# Mutations in a nanobody directed at a chlamydial HIT-like protein

The starting design is a 114-residue nanobody modelled against a strand and a neighbouring helix of the HIT-like protein CPn_0488/CP_0266/CPj0488/CpB0508 from Chlamydiaceae. All structures and effects on binding are computed, and none has been tested by experiment.

Target sequence: MTVFKQIIDGLIDCEKVFENENFIAIKDRFPQAPVHLLIIPKKPIPRFQDIPGDEMILMAEAGKIVQELAAEFGIADGYRVVINNGAEGGQAVFHLHIHLLGGRPLGAIA

Starting nanobody: DVQLQESGGGLVQAGGSLRLSCAASGSVSSFNRMGWWRQAPGKEREFVARIDKSGETYLADSVKGRFTISIDSAENTLALQMNRLKPEDTAVYYCFALLRRRYWGQGTQVTVSS

Numbering is sequential along each chain, not by an antibody scheme. The target's helical Glu72 forms salt bridges with the binder's Arg33 (CDR1) and Arg102 (CDR3). The binder's framework residues Trp37 and Phe47 lie against the same helix, as do Arg50 and Tyr58 (CDR2), while its Leu98 (CDR3) covers the strand. Each mutant is made from and compared with the template, the best design so far.

## Glutamine for Arg33, methionine for Tyr58

If glutamine were put in place of Arg33 and methionine in place of Tyr58, binding would probably be severely compromised. Besides pairing with target Glu72, Arg33 hydrogen-bonds to the backbone of target Val17, while Tyr58 covers target Glu72, Phe73 and Gly74. The mutant cannot be placed reliably, and the losses of charge and ring cannot be separated.

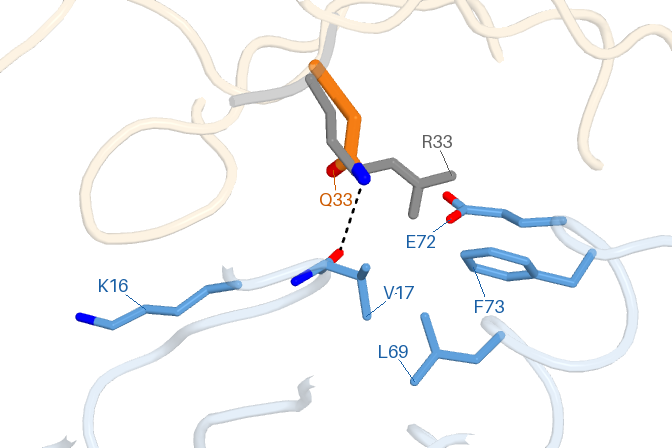
Glutamine in place of Arg33 near target Val17 and Glu72, with the old side chain gray, the new one orange and target residues blue. Dashes in these pictures mark polar contacts in a single prediction; some don't hold up in repeat predictions, and the text doesn't count them.

## Phenylalanine for Arg33

Predicted binding with phenylalanine in place of Arg33 worsens. A ring might imitate arginine's packing against target Val17 and Phe73, but it offers neither salt bridge nor hydrogen bond, which may explain why no dependable pose emerges.

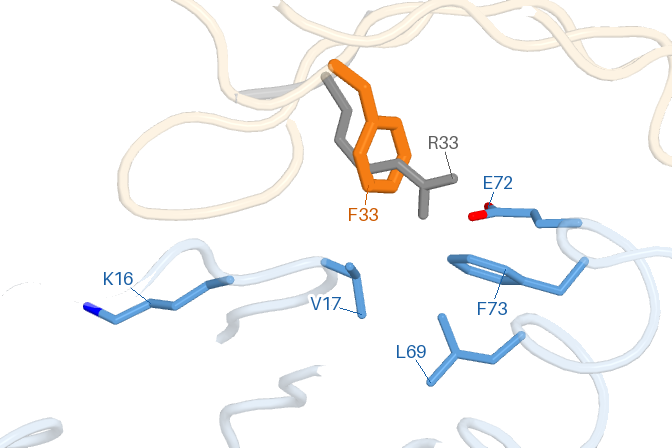
Phenylalanine in place of Arg33, beside target Val17, Glu72 and Phe73.

## Tyrosine for Arg33, proline for Leu98

Expected affinity with tyrosine in place of Arg33 and proline in place of Leu98 is greatly reduced. Tyrosine removes the charge facing target Glu72, and proline may distort CDR3 where leucine rests on target Val17, Phe18 and Glu19. The pose is uncertain, and either mutation could be responsible.

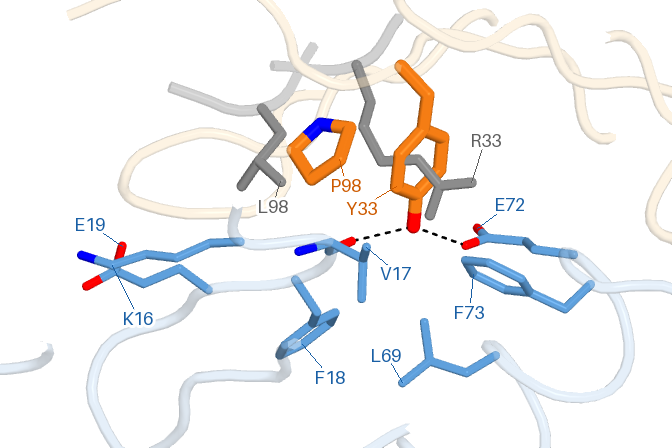
Tyrosine in place of Arg33 and proline in place of Leu98, with target Val17, Phe18 and Glu72.

## Tyrosine for Phe96, methionine for Arg100

With tyrosine in place of Phe96 and methionine in place of Arg100, binding would probably suffer greatly. These CDR3 residues only graze target Glu72 and Glu19, respectively, and the mutant has no reliable pose, so the contacts leave the loss unexplained.

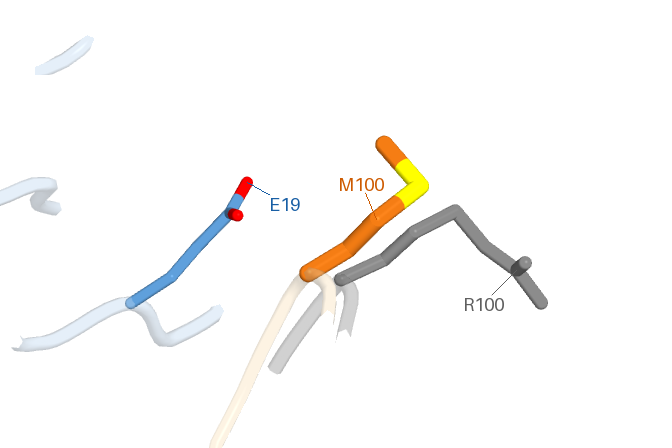
Methionine in place of Arg100 near target Glu19, overlaid on the template's pose.

## Tyrosine for Arg102

Modelled binding with tyrosine in place of Arg102 worsens sharply. Arginine links both parts of the target site, packing against Phe18, sharing a backbone hydrogen bond with Glu19 and pairing with Glu72. Neutral tyrosine plausibly breaks this link, although its own placement is uncertain.

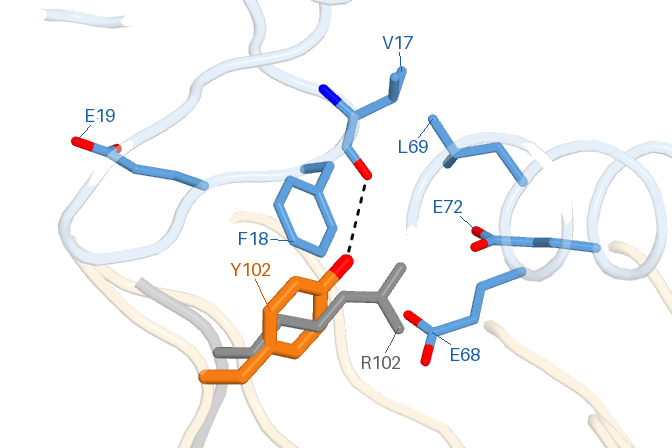
Tyrosine in place of Arg102, with target Phe18, Glu19 and Glu72.

## Aspartate for Tyr58, alanine for Arg102

Predicted affinity with aspartate in place of Tyr58 and alanine in place of Arg102 is much reduced. No convincing complex emerges. Alanine cannot form the salt bridge to target Glu72, and aspartate replaces a ring beside that glutamate with a potentially repulsive charge; both may contribute.

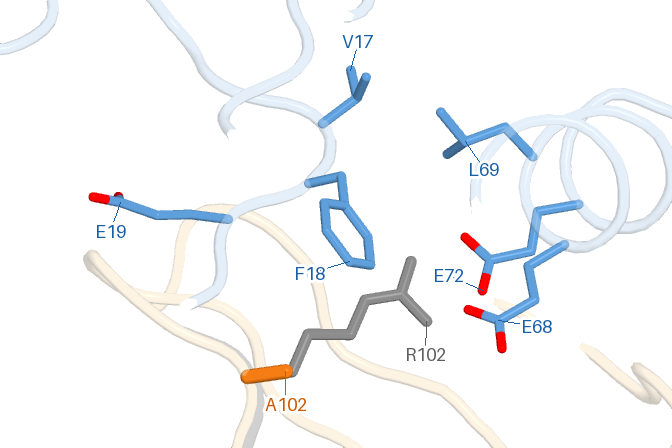
Alanine in place of Arg102 near target Phe18 and Glu72, overlaid on the template's pose.

## Lysine for Arg50

If lysine stood in place of Arg50, binding would probably be far weaker. Arginine hydrogen-bonds to the backbone of target Glu72 and lies against target Phe73. Lysine keeps the charge yet gives no trustworthy pose, suggesting that arginine's reach or flat guanidinium group matters.

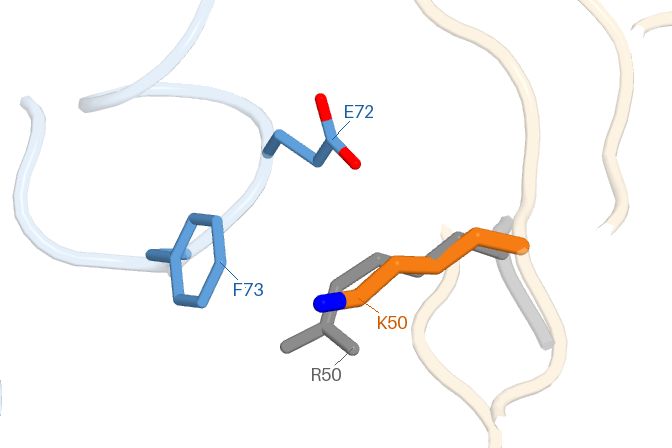
Lysine in place of Arg50, beside target Glu72 and Phe73.

## Serine for Arg101

Computed binding with serine in place of Arg101 roughly holds. This CDR3 position loses its salt bridge to target Glu21, and serine only brushes target Glu19 and Asn20. The binder's Arg102 gains a bridge to target Glu68, perhaps compensating. The mutation is not carried forward.

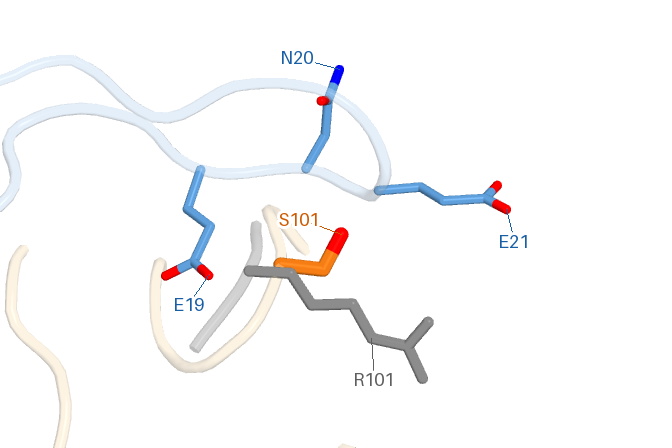
Serine in place of Arg101, with target Glu19, Asn20 and Glu21.

## Phenylalanine for Arg100, valine for Arg101

Expected affinity with phenylalanine in place of Arg100 and valine in place of Arg101 falls steeply. Two positive residues near target Glu19 and Glu21 become hydrophobic, which may suit this acidic stretch poorly, but there is no reliable pose to confirm it.

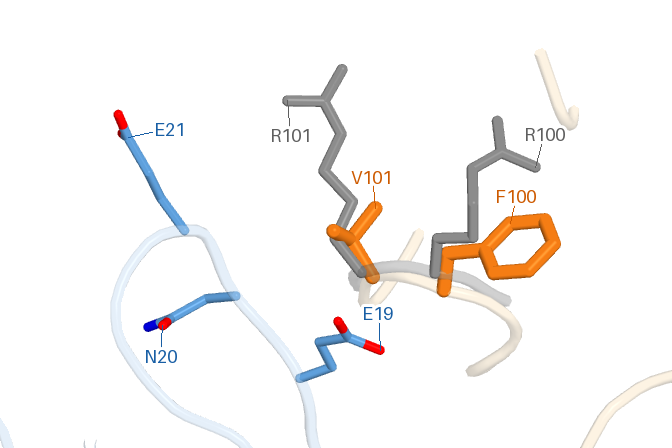
Phenylalanine in place of Arg100 and valine in place of Arg101, near target Glu19 and Glu21.

## Arginine for Asp52

With arginine in place of Asp52, binding would probably be badly compromised. This CDR2 aspartate lies near the like-charged target Glu15, so reversing its charge might seem helpful. The mutant nevertheless cannot be positioned with confidence, a result this contact does not explain.

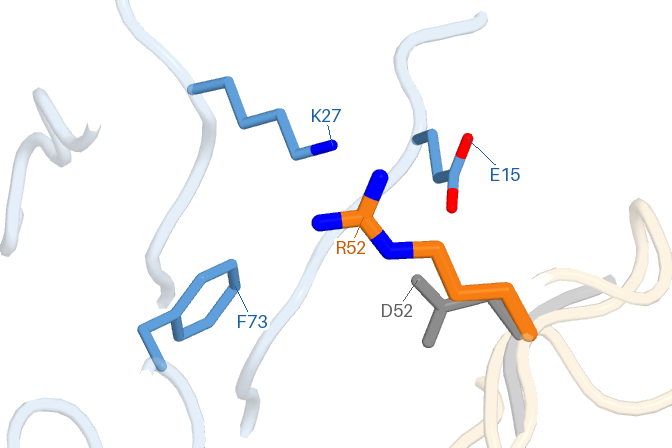
Arginine in place of Asp52 near target Glu15, Lys27 and Phe73, overlaid on the template's pose.

## Threonine for Asp52

Predicted binding with threonine in place of Asp52 worsens greatly. A small neutral residue should relieve repulsion from target Glu15, yet the pose is again uncertain. Since both replacements fare badly, aspartate may help shape the binder's own loop.

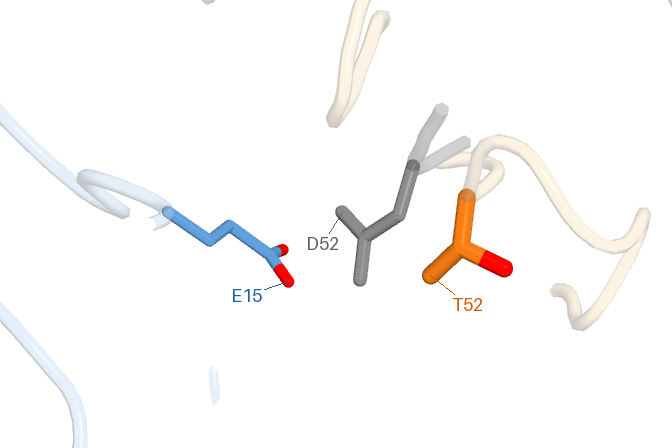
Threonine in place of Asp52, beside target Glu15.

## Threonine for Arg102

Modelled affinity with threonine in place of Arg102 is much lower. Threonine could in principle keep the backbone bond to target Glu19, but no dependable complex results. It probably lacks the length and charge to engage target Phe18 and Glu72 together.

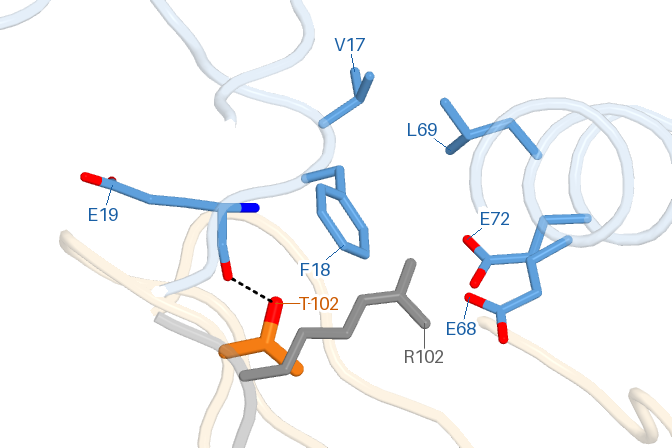
Threonine in place of Arg102, with target Phe18, Glu19 and Glu72.

## Phenylalanine for Leu98, isoleucine for Arg100

If phenylalanine were put in place of Leu98 and isoleucine in place of Arg100, binding would probably be severely impaired. The ring may crowd the target strand where leucine fits, while isoleucine removes a charge near target Glu19. With two mutations and a doubtful pose, neither explanation is established.

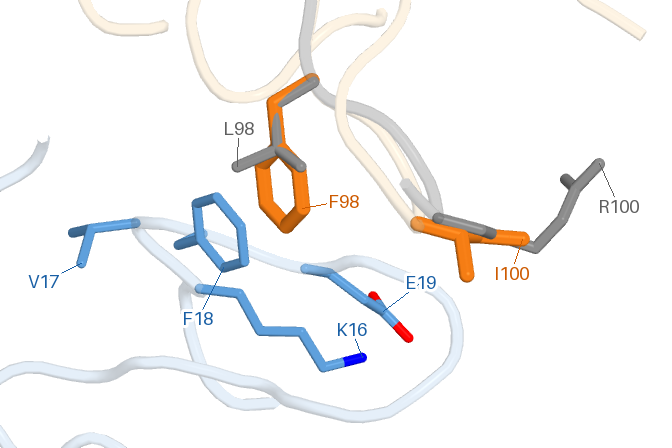
Phenylalanine in place of Leu98 and isoleucine in place of Arg100 near target Val17 to Glu19, overlaid on the template's pose.

## Phenylalanine for Tyr58, asparagine for Arg100

Computed binding with phenylalanine in place of Tyr58 and asparagine in place of Arg100 improves. The ring still covers target Glu72, Phe73 and Gly74 without its hydroxyl, and asparagine, like arginine, only skims target Glu19. The binder's Asp52 no longer sits close to target Glu15, which may ease repulsion. Neither mutation can be credited alone, and both enter the template.

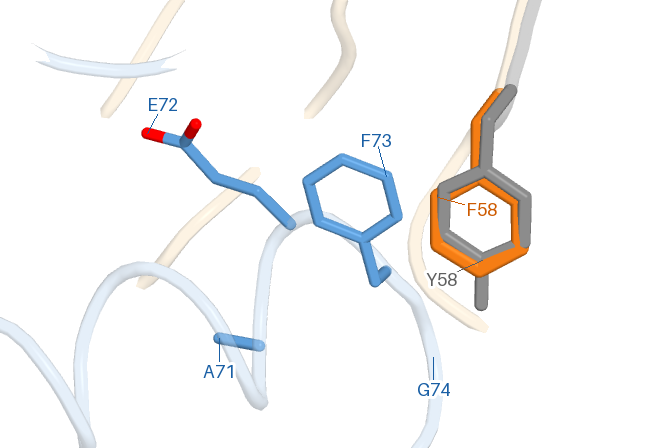
Phenylalanine in place of Tyr58, with target Glu72, Phe73 and Gly74.

## Asparagine for Arg102

Predicted affinity with asparagine in place of Arg102 is far below that of the new template. The mutant has no credible pose. As with the other replacements here, losing the salt bridge to target Glu72 is a likely cause.

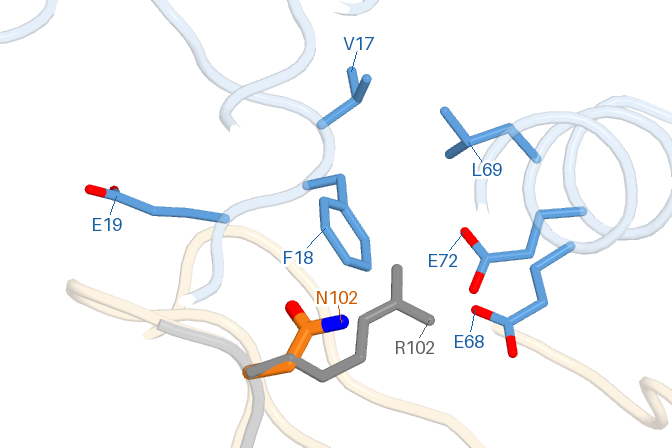
Asparagine in place of Arg102, with target Phe18, Glu19 and Glu72.

## Methionine for Arg50, leucine for Phe96

With methionine in place of Arg50 and leucine in place of Phe96, binding would probably be much weaker. Methionine cannot reproduce arginine's hydrogen bond to the backbone of target Glu72, a residue Phe96 scarcely meets. The earlier lysine mutant points to position 50, but the pose is unresolved and leucine may also contribute.

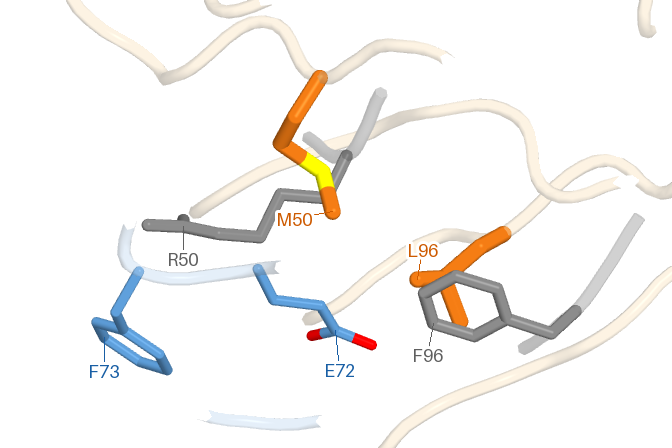
Methionine in place of Arg50 and leucine in place of Phe96, near target Glu72 and Phe73.

## Glutamine for Asn32

Modelled binding with glutamine in place of Asn32 improves. Both amides make only marginal contact from CDR1 with target Glu15 and Lys16, and the binder's Asp52 is again close to Glu15, so the contacts do not account for the gain. Gln32 joins the template.

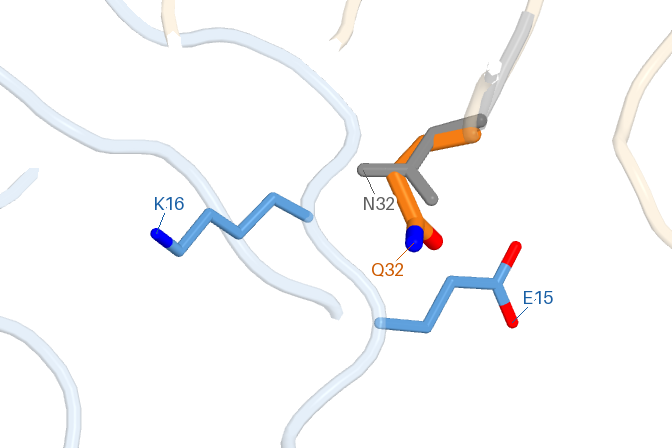
Glutamine in place of Asn32, beside target Glu15 and Lys16.

## Asparagine for Arg101

Expected affinity with asparagine in place of Arg101 is improved. In this template, arginine no longer pairs with target Glu21 and merely grazes target Glu19 and Asn20. Asparagine settles against Asn20, suggesting that the shorter amide fits more closely, and it is retained.

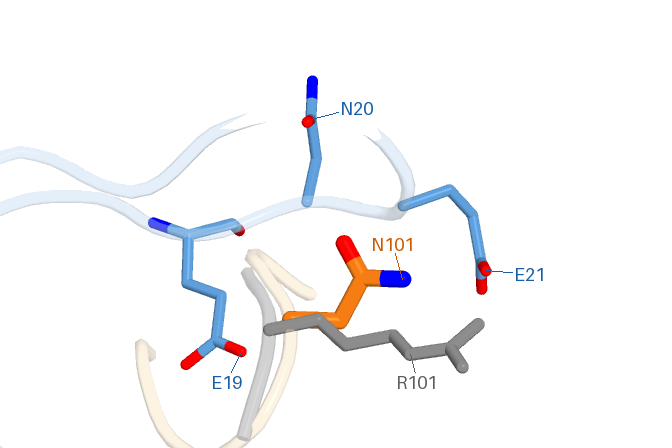
Asparagine in place of Arg101, with target Glu19, Asn20 and Glu21.

## The resulting design and the target's preferences

The best design combines Gln32, Phe58, Asn100 and Asn101. Its interface is modelled with confidence, and its predicted binding is far better than that of the starting nanobody.

Final nanobody: DVQLQESGGGLVQAGGSLRLSCAASGSVSSFQRMGWWRQAPGKEREFVARIDKSGETFLADSVKGRFTISIDSAENTLALQMNRLKPEDTAVYYCFALLNNRYWGQGTQVTVSS

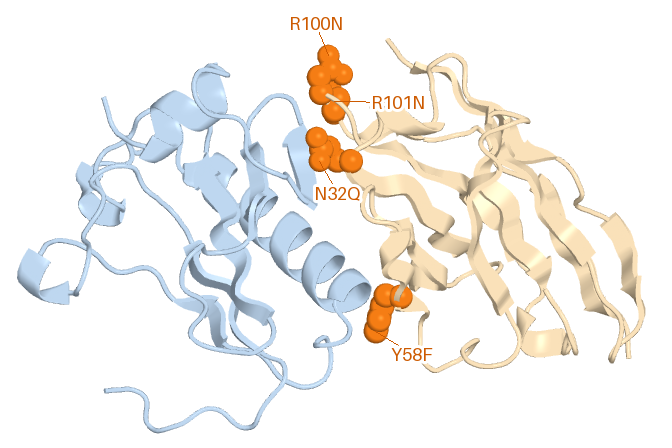
The whole final complex, with the target pale blue, the binder pale orange and the mutated side chains as orange spheres.

The predictions favor a binder that surrounds target Glu72: Arg33 and Arg102 supply salt bridges while also gripping the strand, Arg50 bonds to the glutamate's backbone, and Trp37 adds a hydrogen bond. Aromatic binder residues at 37, 47 and 58 cover the helix, although the first two were never varied, and Leu98 covers the strand.

At the binder's periphery, the predictions favor neutral amides at 32 and 101, and at 100 in company with Phe58. They argue against replacing the three central arginines, even with lysine at 50, and against removing Asp52 merely because it faces a like charge. Hydrophobic residues at 100 and changes to Phe96 or Leu98 also appear unfavorable, though that evidence comes only from double mutants.